The starting design is a nanobody set against a DUF2470 domain-containing protein from Entotheonella. All three CDR loops and a few framework residues rest on a mostly helical surface.

Target sequence: MTDNRFDPETERYMVDYMNQNHSASVYWYARTYGDLWDAENASMLSIDKEGMELNVEMPDGERQIRIVFDHVLEDDDDAQSTLIEMSMKAREIIMNRAEQRRQEAG

Starting nanobody: QVQLVETGGGLVQAGGSLRLSCVASGGIFGIRIMGWFRQAPGKERDFVAGIRWFSGSTYYQDSVKGRFTISRDNAKNTVYLQMNSLKPEDTAVYYCKAQRIVGGRSGPTYDVWGRGTLVTVSS

All structures and binding outcomes here come from computation, and none has been measured in a laboratory. Numbering is sequential along each chain, with no antibody scheme, and mutations are always in the binder.

## F29G

In CDR1, F29 lies against target Y17, M18, H22, L83 and I84, and its backbone hydrogen-bonds to Q80. What happens when F29G removes the ring?

The variant is a poorer predicted binder, with no reliable placement on the target. The ring probably anchors the loop in this largely hydrophobic patch. The starting design remains the running best.

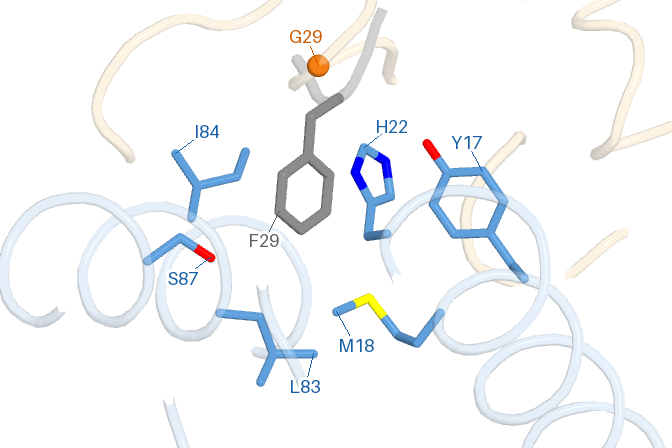
F29G is overlaid on the earlier pose, with the old side chain gray, the new residue orange and target residues including Y17, M18 and L83 blue. These views use one predicted model apiece and draw its polar contacts as dashes; the text goes by what most predictions agree on, which may be fewer bonds.

## I28Y, I31V and R32G

Also in CDR1, I28 grazes target Y17 and N21, I31 makes a backbone hydrogen bond to target Q80, and R32 bonds with target D77 and S81. How do I28Y, I31V and R32G fare together?

They bring a large predicted loss and are dropped. No dependable pose emerges. Losing arginine's salt bridge and hydrogen bond may matter, but the three effects cannot be separated.

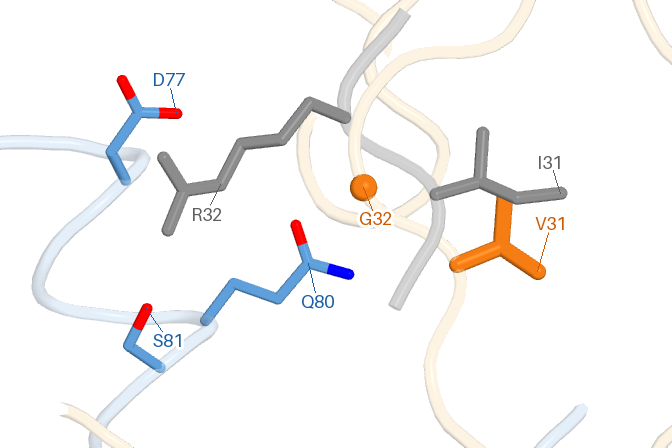
R32G and I31V appear with target D77, Q80 and S81.

## F54I

F54 in CDR2 nestles among target M14, Y17, M18, A79, Q80 and L83. What does F54I, trading one hydrophobic side chain for another, do?

By the model, this variant is far less likely to bind, and its position is uncertain. Isoleucine presumably cannot fill the space as a flat ring does, so F54 stays.

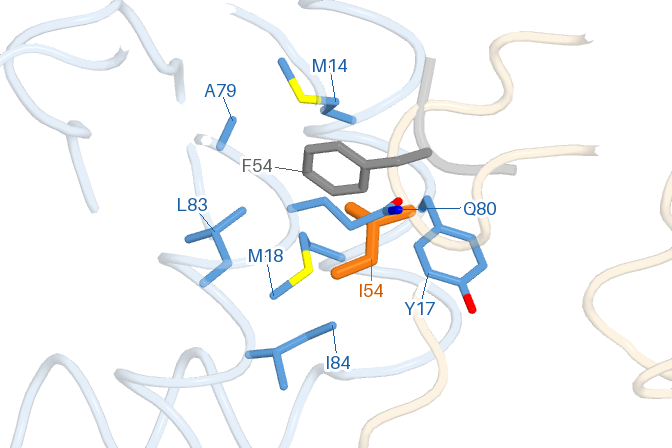
F54I is shown among target residues including M14, Y17 and L83.

## F29K, R52I and F54V

Binder F29 and F54 share target Y17, M18 and L83, while R52 in CDR2 forms a salt bridge with target D77. What follows from F29K, R52I and F54V?

The predicted effect is strongly negative, and none is kept. No convincing pose is found. The combination plausibly puts charge in a hydrophobic patch while giving up packing and a charge pair.

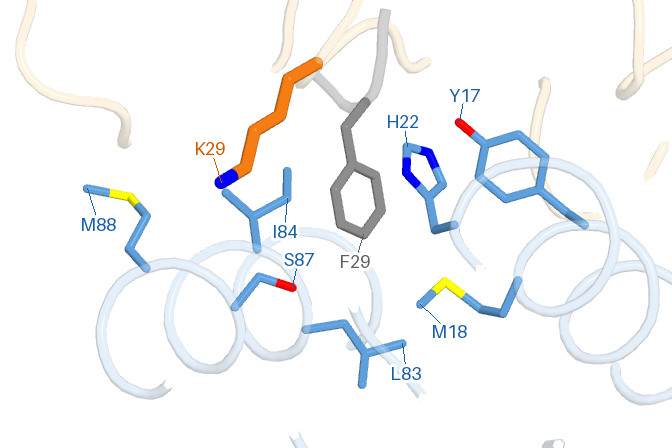
F29K is overlaid on the earlier pose near target M18, H22 and I84.

## W53F, S55A and I101E

In CDR2, W53 touches and hydrogen-bonds to target Y17, as S55 does to target D76. I101 in CDR3 brushes target Q80, S81 and I84. Where do W53F, S55A and I101E lead?

They give a better predicted binder, which becomes the running best. E101 touches and hydrogen-bonds to target S81, A55 rests on target D76, and F53 only grazes target Y17. The new hydrogen bond may help offset the lost ones, though no mutation can be credited alone.

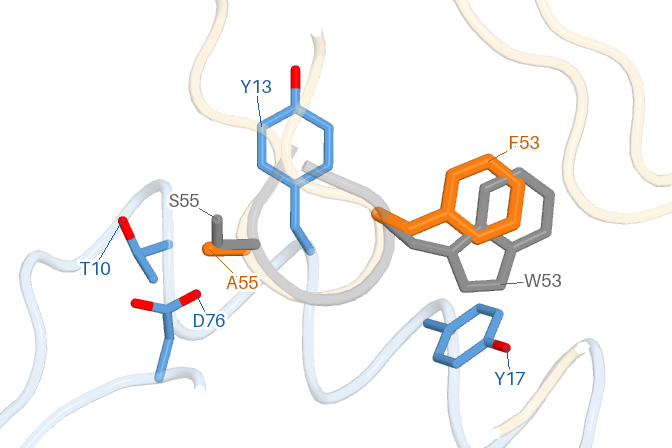
S55A and W53F appear with target Y13, Y17 and D76.

## R52K

Binder R52 now forms salt bridges with target D76 and D77. Does R52K, which keeps the charge, make a difference?

It yields a predicted gain and is carried forward. K52 makes the same salt bridges, so the contacts do not explain the improvement.

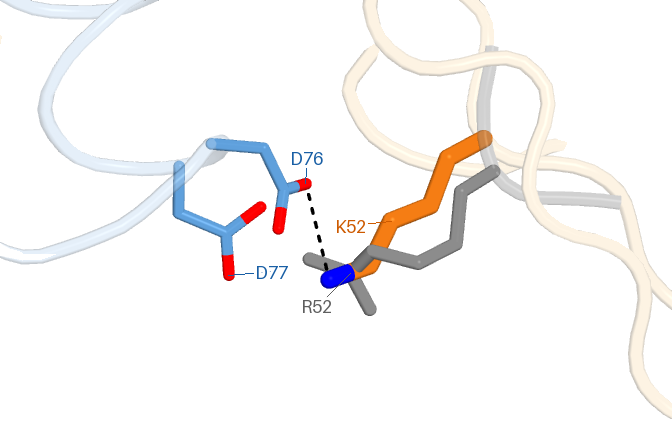
R52K is shown beside target D76 and D77.

## G30Y, G56S and S106D

G30 in CDR1 skims target Q80 and I84, G56 in CDR2 skims target Y13, and S106 in CDR3 skims target E85. What comes of G30Y, G56S and S106D?

The result is a predicted loss, and the running best stands. Y30 meets target H22 and I84 and hydrogen-bonds to S25 and S87. S56 meets target E9 and Y13, while D106 hardly reaches target E85. However, binder F29 loses target Y17, M18 and H22, suggesting that the added contacts displace more valuable ones.

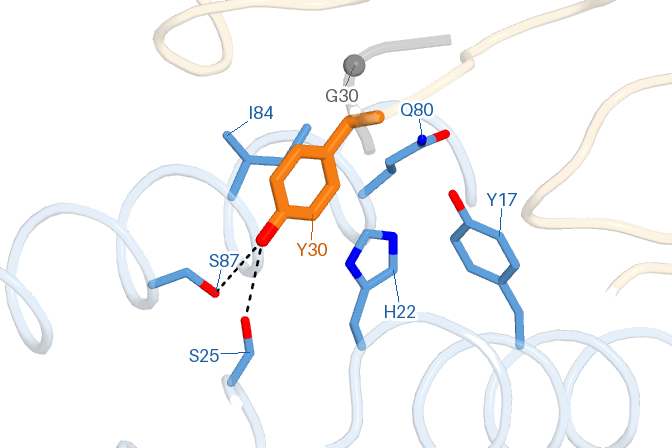
G30Y appears with target residues including H22, S25, I84 and S87.

## Y110E

Y110 in CDR3 has no lasting contact with the target. What does Y110E change?

Predicted binding is about the same, and the mutation is not kept. E110 also makes no lasting contact, which may explain the tolerance, although binder R105 loses its salt bridge to target D78.

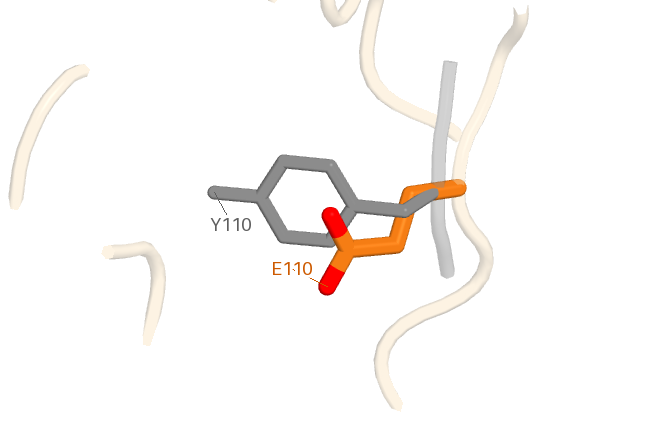
Y110E is shown with no target residue close enough to draw.

## R32K

In the running best, binder R32 hydrogen-bonds to target S81. How does R32K compare?

The predicted effect is roughly neutral, so R32 stays. K32 keeps that bond, touches target D77 and Q80, and hydrogen-bonds to the D77 backbone. Binder R105 trades its salt bridge with target D78 for ones with D70 and E85, while binder N77 loses its bond to target N21. These shifts may cancel out.

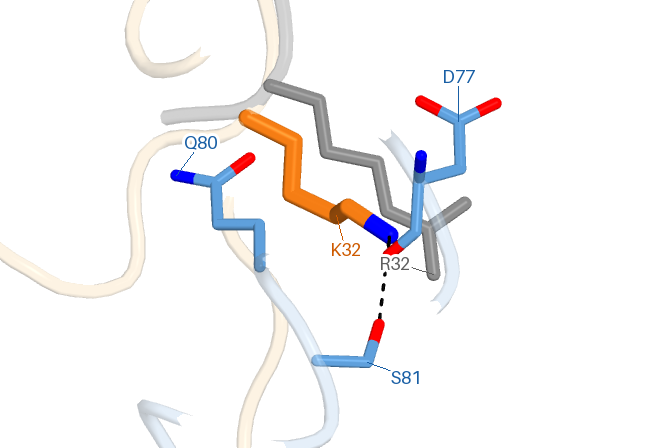
R32K appears with target D77, Q80 and S81.

## K52N, F54W and E101L

Binder K52 pairs with target D76 and D77, F54 occupies the hydrophobic patch, and E101 contacts target S81 and I84. What is the effect of K52N, F54W and E101L?

This is a far poorer predicted binder, without a trustworthy pose, and it is discarded. Tryptophan may be too bulky, but the lost polar interactions could equally be responsible.

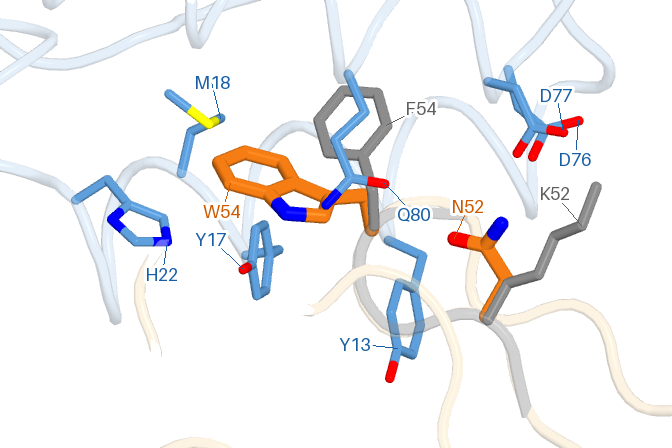
F54W and K52N are overlaid on the earlier pose near target Y17, D76 and D77.

## I31E

Binder I31 hydrogen-bonds to target Q80 through its backbone. What happens when I31E adds a charge?

The variant is less likely to bind, by the model, and I31 stays. The backbone bond persists, binder R32 gains a salt bridge to target D77, and framework R72 loses contact with target Y17. These changes give no clear cause, though the acidic target may disfavor negative charge here.

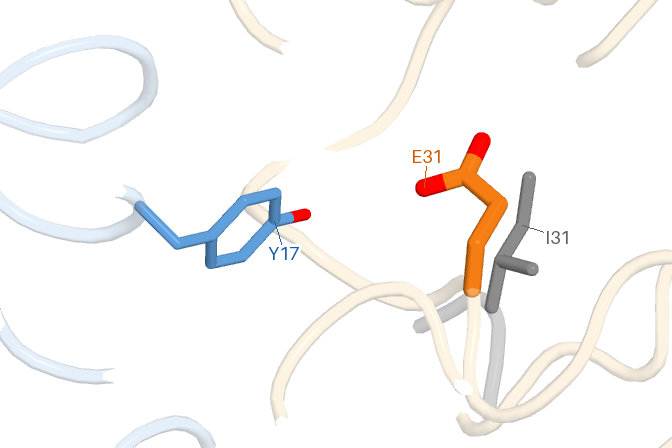
I31E is shown with target Y17.

## I28G, R105K and S106G

Binder I28 rests on target N21. In CDR3, R105 contacts target H71, D78, S81 and E85, and S106 brushes target E85. How do I28G, R105K and S106G turn out?

Their predicted effect is negative, so none is kept. G28 grazes target Y17 and H22, K105 retains only a backbone hydrogen bond to target E85, and G106 has no stable contact. Binder R32 gains a salt bridge to target D77, but the thinner CDR3 interface may outweigh it.

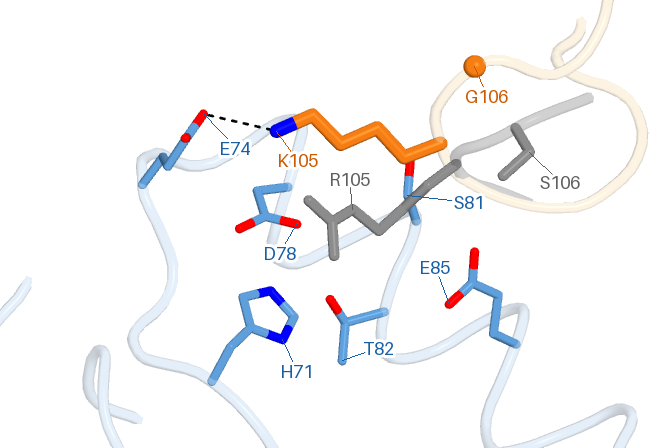
R105K and S106G appear with target residues including H71, D78 and E85.

## R32Y

Binder R32 offers target S81 a hydrogen bond from a flexible, charged side chain. What does R32Y do with an aromatic one?

A large predicted loss follows, and R32 remains. Y32 still bonds to target S81 and also lies against Q80, so lost contacts are not the explanation. Since lysine is tolerated, positive charge or flexibility probably matters here.

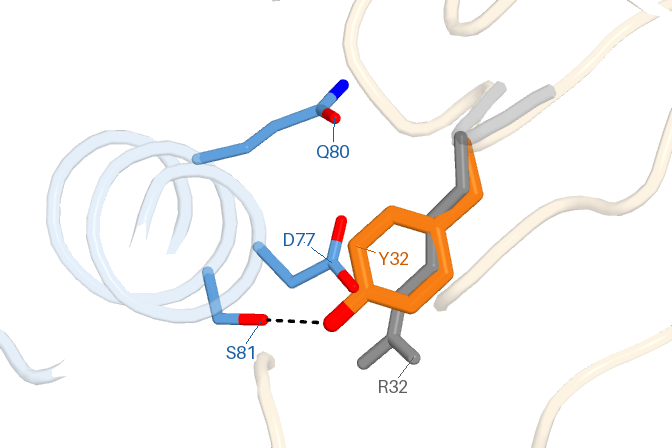
R32Y is shown beside target D77, Q80 and S81.

## S106M

Binder S106 only just reaches target E85. How does the longer side chain of S106M fare?

It makes a poorer predicted binder and is set aside. M106 finds no steady partner. The contacts explain little, though serine may suit the loop's shape or exposure better.

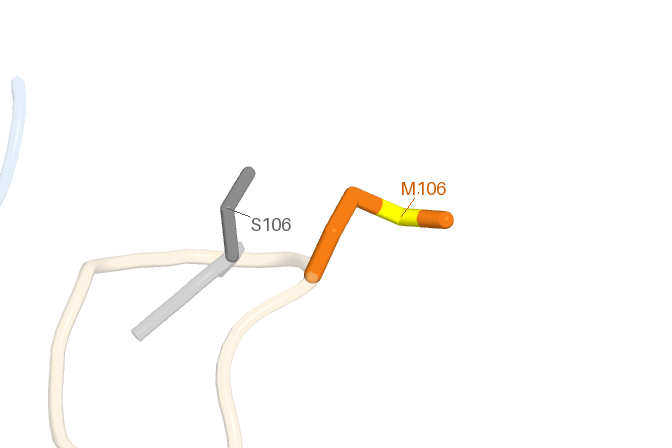
S106M is shown with no target residue near enough to include.

## F29G, R32K and F54Y

Binder F29 and F54 cover the patch around target M18 and L83, while binder R32 bonds to target S81. What results from F29G, R32K and F54Y?

By the model, the variant is much less likely to bind, and the running best holds. G29 loses steady contact, while K32 keeps its bond to target S81. Y54 leaves target M14 and A79 for H22 and I84, formerly partners of binder F29, and surrounding hydrogen bonds rearrange. One ring apparently cannot do the work of two.

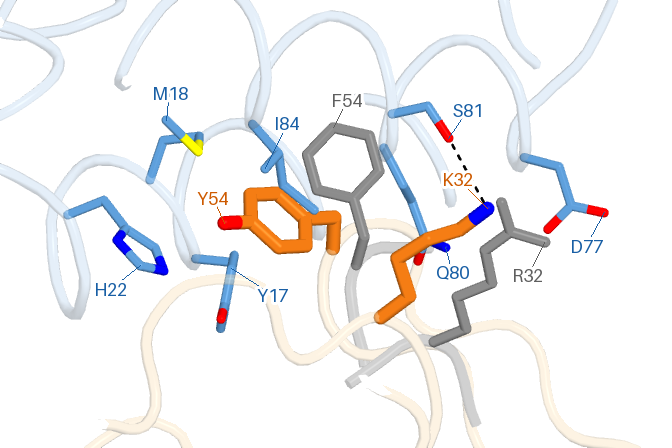
F54Y and R32K appear with target residues including H22, Q80, S81 and I84.

## F54P

The ring of binder F54 reaches from target M14, Y17 and M18 across to A79, Q80 and L83. What does F54P bring?

The predicted loss is large, and F54 is retained. The variant cannot be placed reliably, perhaps because proline both removes the aromatic surface and constrains the loop.

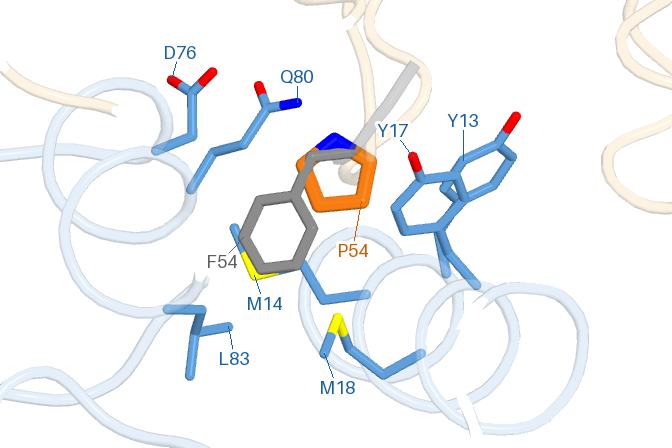
F54P is overlaid on the earlier pose near target M14, Y17 and L83.

## F53N

In the running best, binder F53 leans on target Y17. What happens when F53N makes it smaller and polar?

The predicted effect is positive, and the mutation is kept. N53 still contacts target Y17. Framework N74 gains contact with that tyrosine as framework R72 loses it, and binder I28 reaches target H22. A smaller residue may let its neighbors settle more favorably.

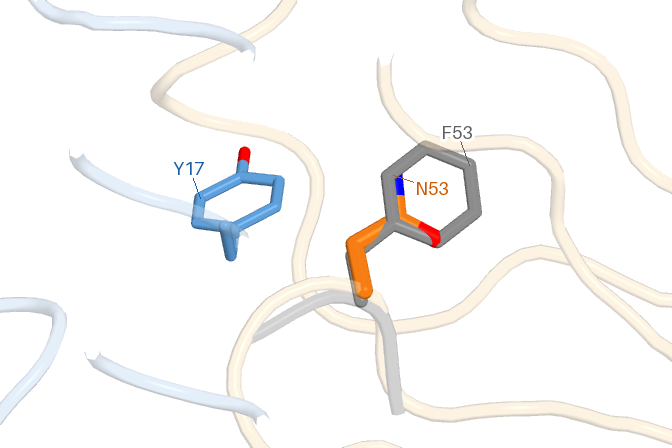
F53N is shown beside target Y17.

## The design and its target

The overall best carries R52K, W53N, S55A and I101E relative to the start. It is a far better predicted binder than the starting design, with moderate confidence in its modelled interface.

Final sequence: QVQLVETGGGLVQAGGSLRLSCVASGGIFGIRIMGWFRQAPGKERDFVAGIKNFAGSTYYQDSVKGRFTISRDNAKNTVYLQMNSLKPEDTAVYYCKAQREVGGRSGPTYDVWGRGTLVTVSS

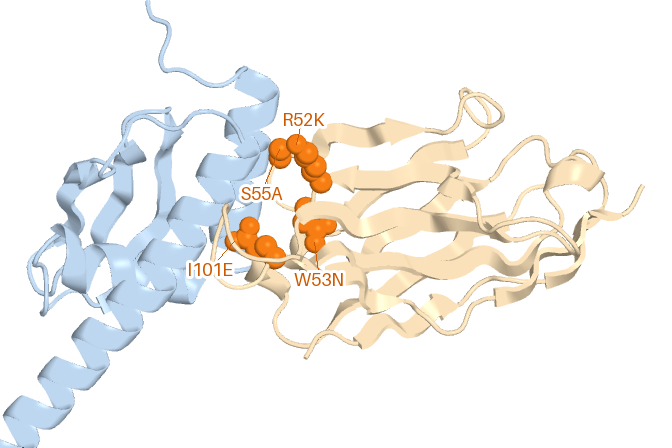
The whole complex shows the target in pale blue and the binder in pale orange, with side chains that differ from the start as orange spheres.

The predictions favor phenylalanines at binder positions 29 and 54, covering the patch around target Y17, M18 and L83, with backbone hydrogen bonds from binder 29 and 31 to target Q80. Beside this core, they prefer asparagine to phenylalanine at 53.

Around it, they favor positive side chains on the target's acidic flank: lysine at binder 52 for target D76 and D77, and arginine or lysine at binder 32 near target S81. Binder R105 pairs with target E74 and D78 in the final model, A55 touches target D76, and E101 bonds to target S81, though these three positions are never varied alone.

The predictions argue against replacing either core phenylalanine, against glutamate at binder 31, tyrosine at 32 or methionine at 106, and against adding peripheral contacts at the expense of the core.